# Reshaping a nanobody against a Rap1a domain protein

The target is a Rap1a immunity protein domain-containing protein from Rhizobiaceae, and the sequence used here may be a single domain of it. The binder, a nanobody, sits against a largely helical part of its surface.

Target sequence: MRAGIANEILRAACAATVALPLVSEAALAERADISNHAMLGKMDPDERYPFIAGIIEGIAYHRYKAGGKDSQAMNCVYDWFYDDAKAVDQIYESFAEFPDYPPASVIDALVSRKCGKQ

Starting nanobody: QVQLVESGGGLVQPGGSLRLSCAASGFKFESYEMNWYRQVPGQGLEWVTSITPAGVKFYADSVKGRFTVSRDNPKSTVSLQMNSLKPEDTGVYYCMALPGRRPYNYHWGQGTQVTVSS

A model of the two together, with the target as the first chain:
Amino acid sequence: MRAGIANEILRAACAATVALPLVSEAALAERADISNHAMLGKMDPDERYPFIAGIIEGIAYHRYKAGGKDSQAMNCVYDWFYDDAKAVDQIYESFAEFPDYPPASVIDALVSRKCGKQ
Amino acid sequence: QVQLVESGGGLVQPGGSLRLSCAASGFKFESYEMNWYRQVPGQGLEWVTSITPAGVKFYADSVKGRFTVSRDNPKSTVSLQMNSLKPEDTGVYYCMALPGRRPYNYHWGQGTQVTVSS
Repeated sequence: MRAGIANEILRAACAATVALPLVSEAALAERADISNHAMLGKMDPDERYPFIAGIIEGIAYHRYKAGGKDSQAMNCVYDWFYDDAKAVDQIYESFAEFPDYPPASVIDALVSRKCGKQ
Repeated sequence: QVQLVESGGGLVQPGGSLRLSCAASGFKFESYEMNWYRQVPGQGLEWVTSITPAGVKFYADSVKGRFTVSRDNPKSTVSLQMNSLKPEDTGVYYCMALPGRRPYNYHWGQGTQVTVSS
């Protein structure tokens, strides 16, 4: 039970792909609005960058594993996000264009443009 | 020398409006996320709204639809239009500048008092 919640929180932090289940349907219903505008609007400003970085880390690691331990696919994501001074601005611009989409889906689409599809 | 100077506070009746302004100097304003916080009597510091360098806006649920944040990068100012004010909006309003990347050296203004009372 708690491992399932921890996994969902970890996936939201690392990959931001959706999935979950446990305490009550009311708790699960709280996840109904997963749009990037709604989710990021509930965070304190200084929590948003770590949240976005967590999604990036999950996407990067997923590319590594899904590609058969493909370090180049993973490193493209890291090199873009951490070394390109425009990356965070580009992410927020994409959120503004697609405000009703989940953060992970918007970030993954932008990563696919920068680093190729998985 | 970094400065953030808020203005536009005052006494207003419920249902009224105020426009706060925050003038910034001493840093690259256009690269910072700008934030409004308030200190409500008897409560802690509460986040109100954010506007990113790209112009993406976030609002606390308690102010959505009533408050509008905007920025003018050439003038290095961020503004907060507050409409339909309620007594619970009373507090000291601070602007805060947050860099979008590490290090997180926050810059805070001195605050401006907003009082909503009959």

Every complex described here is a computed model, and every binding outcome is a prediction rather than a measurement. Residues are numbered sequentially along each chain, not by an antibody scheme.

At the start, the binder's CDR2 rests on target residues H37, L40, G41, R48, Y92, E93 and A96. Its CDR1 and framework gather around the target's P45 and R48, while CDR3 reaches the target's D46, Y49 and the backbone near D84. All substitutions are in the binder, and each mutant is built on and compared with the current lead, the best design so far.

## CDR3 and CDR1 near the target's R48 and Y49

Per the model, G100→W + R102→I probably lowers affinity for the target. In the starting binder, both positions graze the target's Y49, and G100 also grazes its V88. The mutant cannot be placed reliably, so its contacts are unknown. The new hydrophobic side chains may fit the loop poorly, but neither can be blamed alone. The starting design stays.

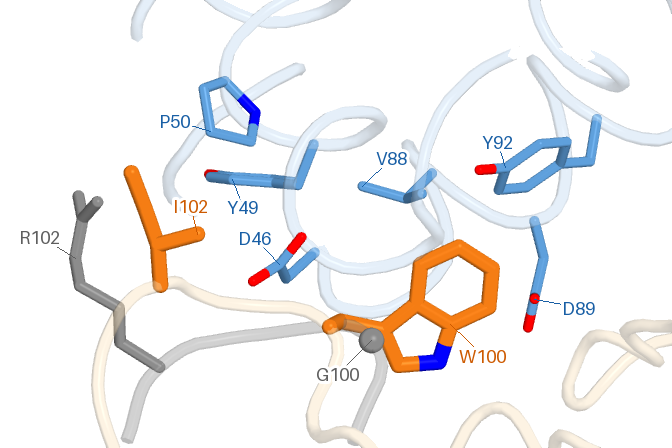
G100→W + R102→I near the target's Y49, V88 and D89, with old side chains in gray, new ones in orange and target residues in blue. Each close-up shows one of several predicted models, with close polar atoms joined by dashes; only those that persist from model to model count as bonds in the text.

The modelled complex bearing E33→L + Y59→H is likely looser than that of the current lead. Binder E33 forms a salt bridge with target R48, whereas binder Y59 only brushes target G41. Leucine cannot pair with a charge, but with two changes and no dependable pose, the cause remains open. Both are dropped.

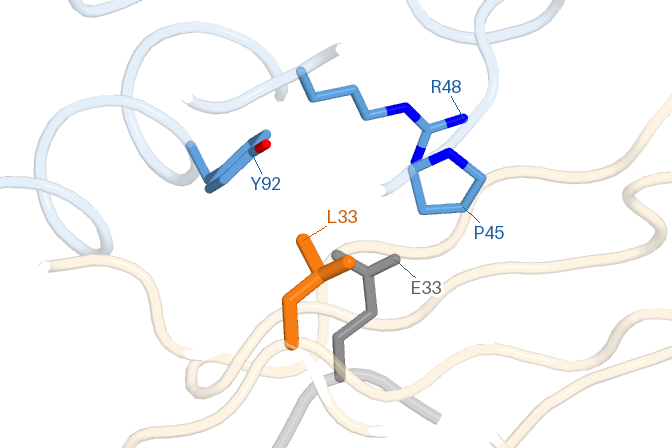
E33→L beside the target's P45, R48 and Y92.

In the prediction, G100→S renders the binder stickier toward the target, and this mutant becomes the current lead. Serine skims the target's Y49 and V88 just as glycine does, but its neighbours shift. Binder R101 settles against target Y49 and gives up a hydrogen bond to the target's Y82 backbone. Binder Y104 leaves Y49 to lie against target D46 and hydrogen-bond to its backbone. Serine is less flexible than glycine, so it may act by shaping the loop.

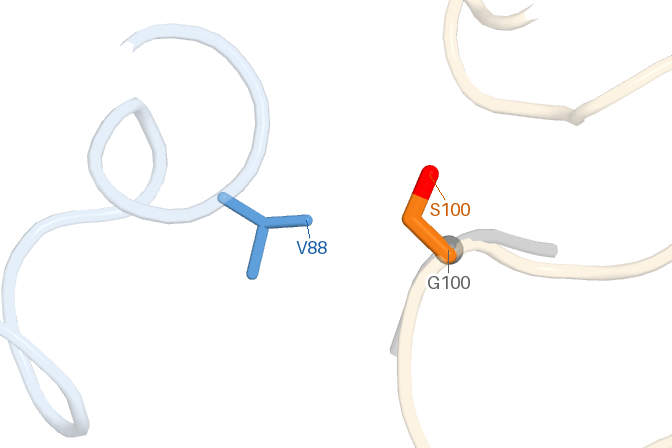
G100→S next to the target's V88.

## CDR2 over the target's H37 and R48

F58→W + S100→G probably weakens binding, according to the model. The tryptophan adds hydrogen bonding to target H37 but loses the phenylalanine's contact with target Y92. Binder V56 also parts from Y92, and binder A54 from target E93. The larger ring may displace CDR2, although the return to glycine undoes the previous gain and could itself explain the result. The lead keeps F58 and S100.

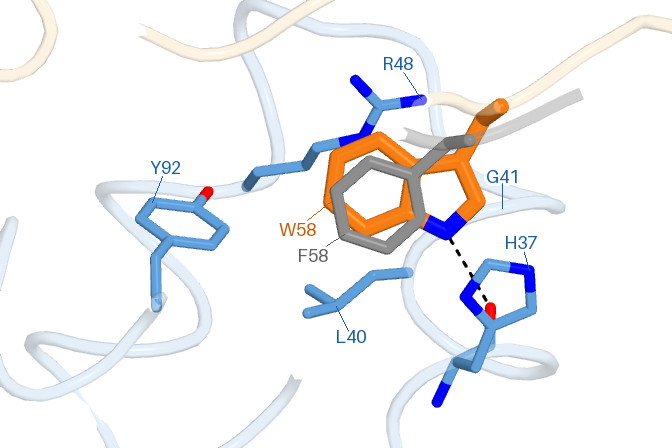
F58→W among the target's H37, L40, G41, R48 and Y92.

With S50→E, the predicted complex is likely far looser than with the current lead. The binder's small S50 hydrogen-bonds to target R48. Glutamate might seem a natural partner for arginine, yet the mutant finds no convincing placement. There may simply be too little room for a longer, charged side chain, and serine stays.

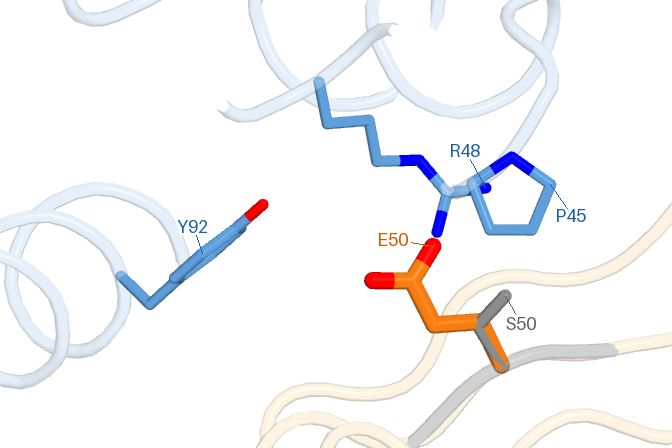
S50→E, overlaid on the earlier design's pose, with the target's P45, R48 and Y92.

## The flanks at the target's D46 and Y92

Y106→H makes the modelled binder less sticky toward the target and is discarded. Tyrosine lies against target D46 and hydrogen-bonds to it, while the shorter histidine hardly reaches it. Binder Y104 also loses its hold on D46, and binder R101 its hydrogen bond to the target's F81 backbone. This suggests that a firm contact at position 106 steadies the rest of CDR3.

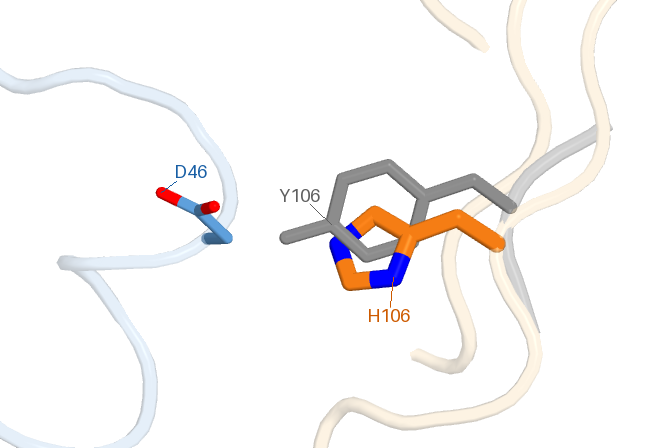
Y106→H beside the target's D46.

The model indicates that T52→L + Y104→K probably reduces affinity. Leucine meets target Y92 as threonine does, but lysine keeps none of the tyrosine's contacts with target D46. Binder A54 also loses target E93. New contacts from binder P103 to target Y49 and from binder R101 to the target's Y82 backbone apparently fail to compensate. Either substitution could be responsible, and neither is kept.

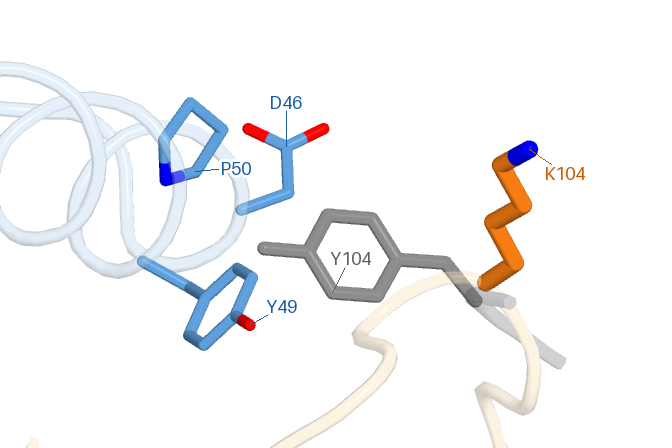
Y104→K near the target's D46, Y49 and P50.

The computed complex with S100→Q is likely tighter than with the current lead, and glutamine is carried forward. Where serine only skirts the target's Y49 and V88, glutamine rests on V88 and hydrogen-bonds to target D89. Its length plausibly explains the gain: the methylene groups can cover the valine while the amide reaches the carboxylate.

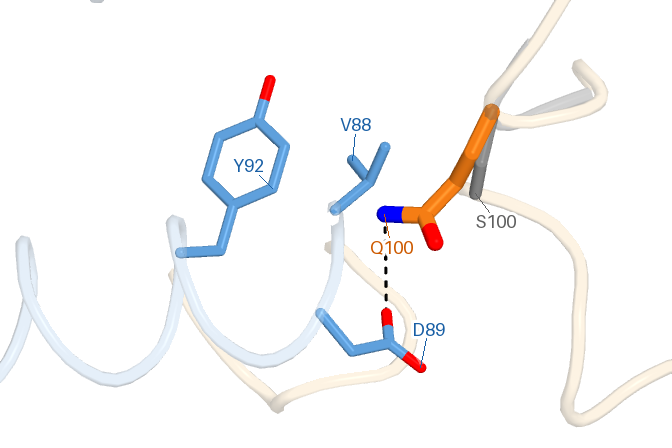
S100→Q with the target's V88, D89 and Y92.

As modelled, T52→S leaves the binder less sticky toward the target. Both side chains touch target Y92, but the mutant loses the hydrogen bonds from binder Q100 to target D89 and from binder Y104 to the target's D46 backbone. Threonine's extra methyl group may help seat the binder, so that its removal is felt some distance away. The lead retains T52.

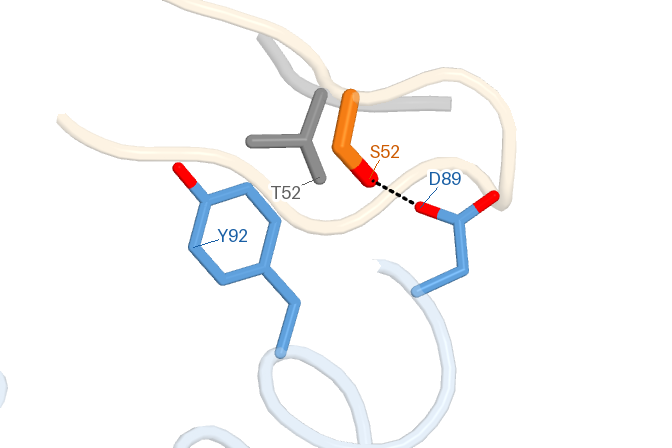
T52→S beside the target's D89 and Y92.

## Across the helical face

Per the model, F58→Y + Y106→K probably boosts affinity for the target, and both enter the lead. Binder Y58 keeps the phenylalanine's contacts with target H37, L40, G41, R48 and Y92. Binder K106 replaces the tyrosine's hydrogen bond to target D46 with a salt bridge, and binder P103 takes over from Y104 against that aspartate. Pairing opposite charges while preserving the aromatic fit makes chemical sense, but this mutant does not separate the two effects.

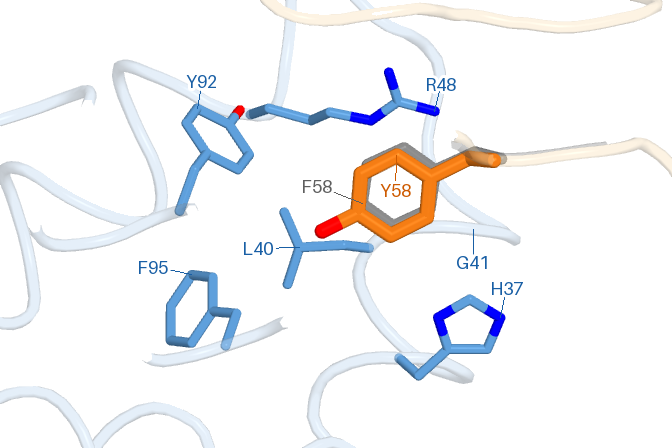
F58→Y among the target's H37, L40, G41, R48, Y92 and F95.

The complex formed with E33→D + A54→P is predicted to be tighter than with the current lead, so this pair is adopted too. The shorter D33 gives up the salt bridge to target R48 and only grazes target Y92. Proline lies against the target's D89 and E93, as alanine does in the preceding lead. The contacts do not explain the gain. Proline may stiffen CDR2 in a useful shape, but neither change is tested alone.

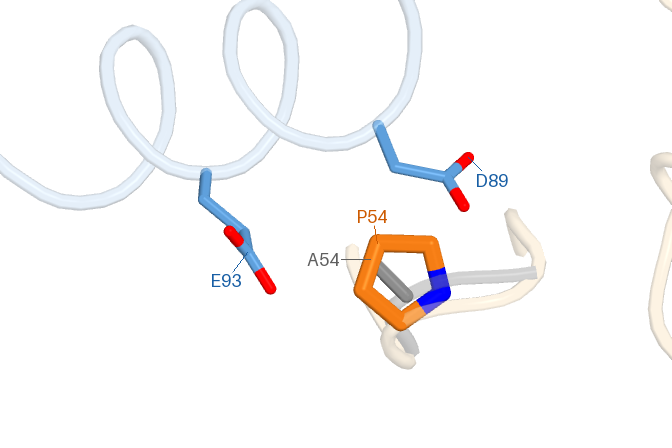
A54→P against the target's D89 and E93.

In the computed result, S50→R + R101→E renders the binder far less sticky, and the lead is unchanged. Binder S50 hydrogen-bonds to target R48, while binder R101 leans on target Y49 and hydrogen-bonds to the target backbone at F81 and D84. No trustworthy pose emerges for the mutant. Arginine at 50 would probably crowd a like charge, and a glutamate side chain at 101 cannot donate hydrogen bonds to backbone carbonyls.

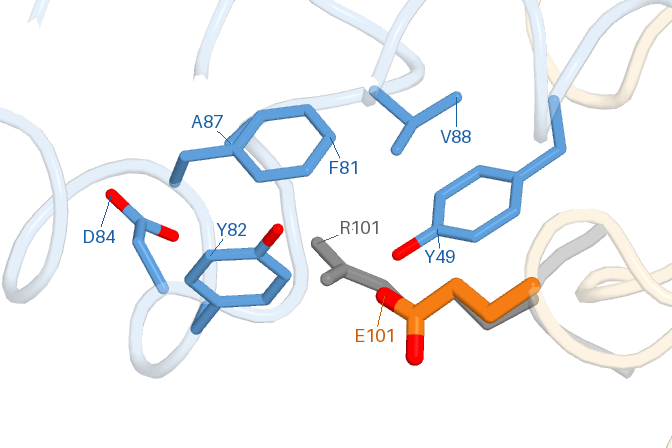
R101→E, overlaid on the earlier design's pose, with the target's Y49, F81, Y82 and D84.

## CDR2 and the rim of the interface

E30→S + Y58→F probably lowers affinity in the model and is set aside. Binder position 30 has no lasting contact with the target as either residue. At 58, phenylalanine keeps most of the tyrosine's contacts but loses target G41. That points toward position 58, though this pair alone cannot establish it.

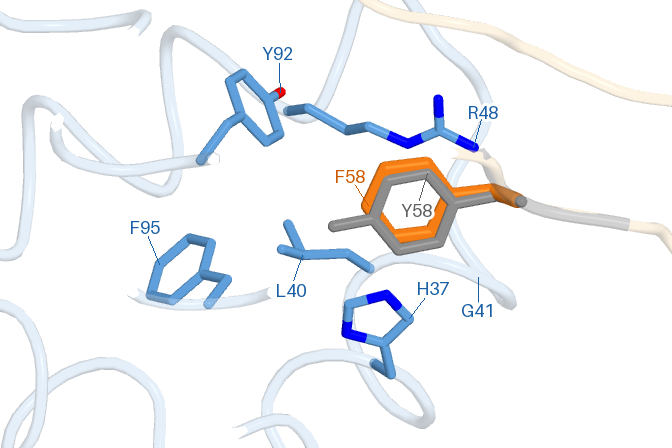
Y58→F with the target's H37, L40, G41, R48, Y92 and F95.

The modelled complex bearing P99→Q is likely no different in strength from that of the current lead. Neither residue engages the target steadily. The neighbouring binder Q100 loses its hydrogen bond to target D89 at no evident cost, a caution against reading too much into one bond. With nothing gained, P99 stays.

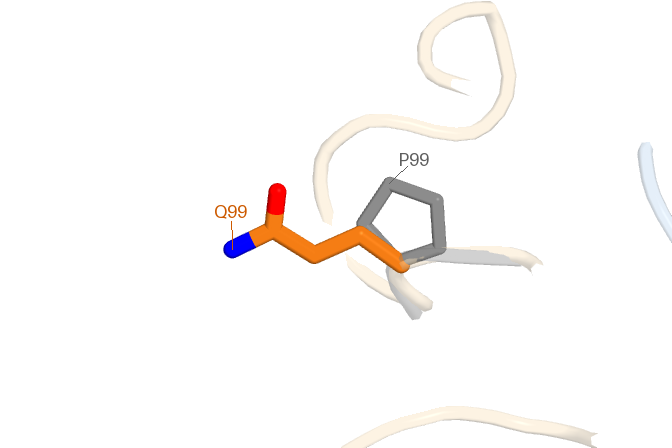
P99→Q, with no target residue close enough to be drawn.

P54→R + K106→T is predicted to make the binder far less sticky toward the target. The pair removes both the proline lying against target D89 and E93 and the lysine paired with target D46. Arginine might look suited to that acidic patch, but the mutant has no reliable pose to examine. Disturbing CDR2 and CDR3 together may account for the large loss, and both changes are dropped.

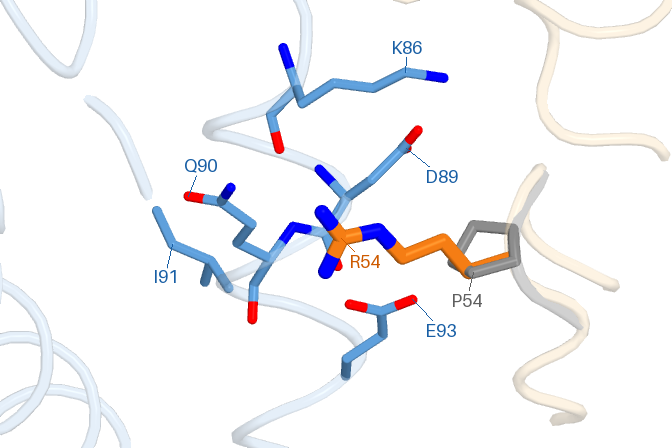
P54→R, overlaid on the earlier design's pose, near the target's K86, D89, Q90 and E93.

According to the model, K57→T probably does not alter affinity. Lysine and threonine each make only glancing contact with target H37, so this side chain seems to matter little despite sitting next to binder Y58. The lead keeps K57.

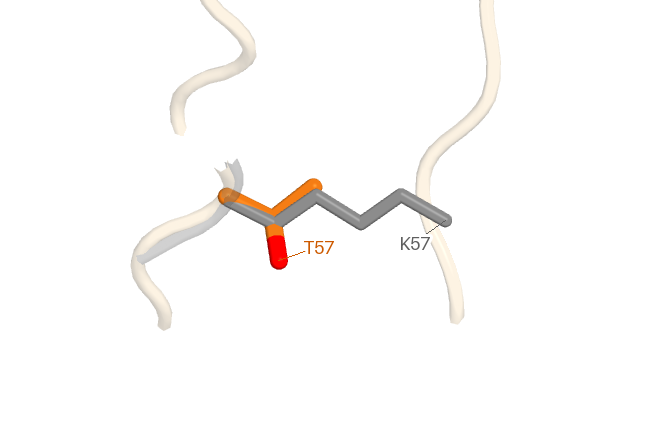
K57→T, with no target residue near enough to show.

With Y58→F alone, the computed complex is likely looser than with the current lead. The contact with target G41 disappears again, while those with target H37, L40, R48 and Y92 persist. This isolates the tyrosine's hydroxyl as useful, and E30→S is not needed to explain the earlier loss. No hydrogen bond from it to the target appears, so it may work by adjusting how the ring sits. Y58 stays.

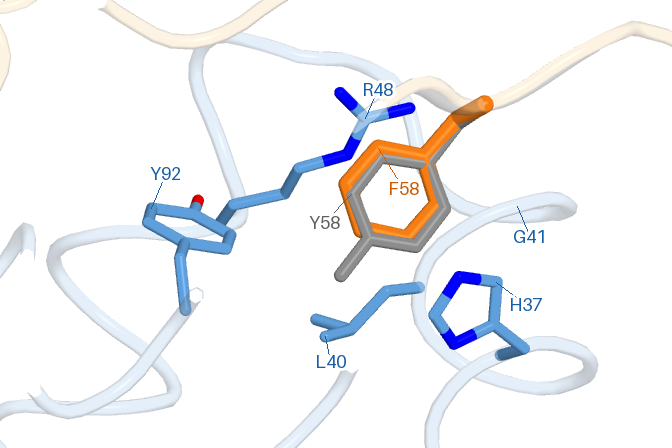
Y58→F, with the old binder overlaid on the new pose, among the target's H37, L40, G41, R48 and Y92.

## CDR3 against the target's P45 and Y49

In the model, D33→E + L98→W renders the binder far less sticky, and neither is kept. Glutamate restores the salt bridge with target R48 and touches target P45. Tryptophan adds target Y49 to the leucine's contacts with P45 and D46. Elsewhere, however, binder Y37, Y58 and R101 lose their contacts with target P45, H37 and Y49, respectively, even as binder W47 and Y104 gain others. The bulky ring may wedge the surfaces out of register, though its effect cannot be separated from that of glutamate.

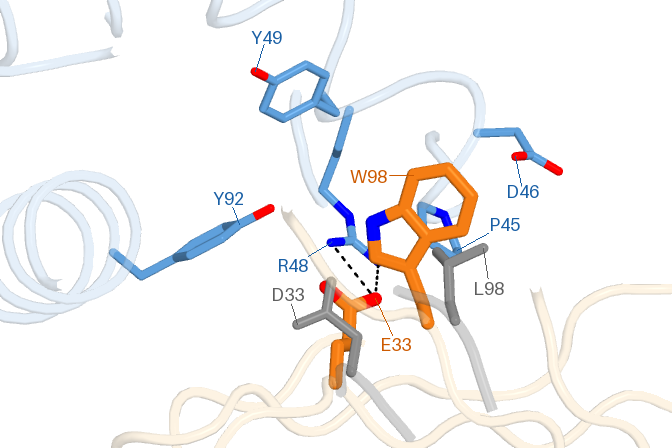
D33→E + L98→W with the target's P45, D46, R48, Y49 and Y92.

R101→N probably lowers affinity, the model suggests, and arginine is retained. Asparagine still touches target Y49 but makes no hydrogen bonds to the target backbone at F81 and D84. Binder Q100 also loses its bond to target D89, and binder P103 its contact with target D46. Arginine's reach seems to let it lie along the tyrosine and bond to the backbone beyond.

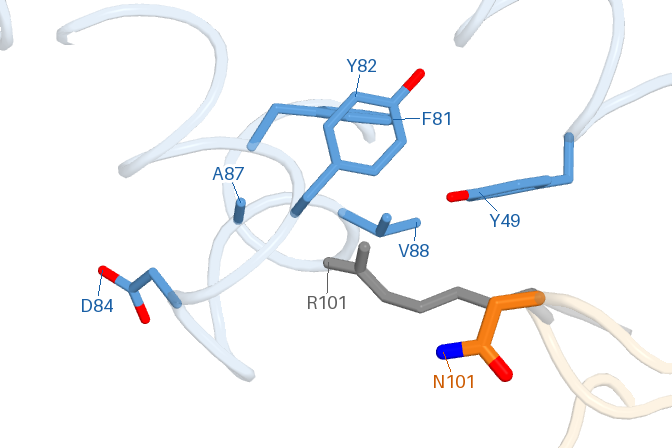
R101→N near the target's Y49, F81, Y82 and D84.

## The whole interface

The best design overall carries E33→D + A54→P + F58→Y + G100→Q + Y106→K, and it is predicted to bind far better than the starting nanobody.

Final nanobody: QVQLVESGGGLVQPGGSLRLSCAASGFKFESYDMNWYRQVPGQGLEWVTSITPPGVKYYADSVKGRFTVSRDNPKSTVSLQMNSLKPEDTGVYYCMALPQRRPYNKHWGQGTQVTVSS

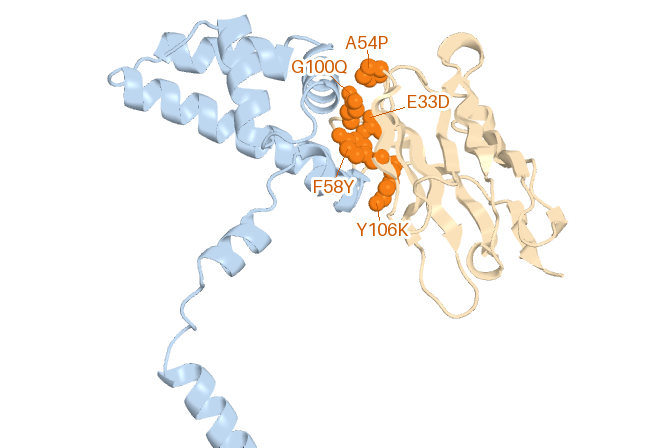
The whole final complex, with the target in pale blue, the binder in pale orange and the side chains that differ from the start as orange spheres.

In the binder's CDR2, the predictions favor tyrosine at 58, spanning the target's H37, L40, G41, R48 and Y92. They also favor a small hydrogen-bonding serine at 50 facing target R48, and threonine at 52 against target Y92. Binder N35, Y37, W47 and L98 surround target P45, and binder V56 covers target Y92 and A96, although of these binder positions only 98 is varied.

In CDR3, they favor long polar side chains: glutamine at 100 for target V88 and D89, and arginine at 101 for target Y49 and the backbone at F81 and D84. Position 106 appears to need a side chain that reaches target D46 and bonds to it, as lysine does. That lysine, proline at 54 and aspartate at 33 each have support only as part of a pair.

The predictions argue against long charged residues at binder position 50 and against trimming the side chains at 52, 58 or 101. Tryptophan at 58, 98 or 100 also fares poorly, though always alongside another substitution. Overall, the models favor side chains that reach the target's polar groups while leaving the existing packing in place.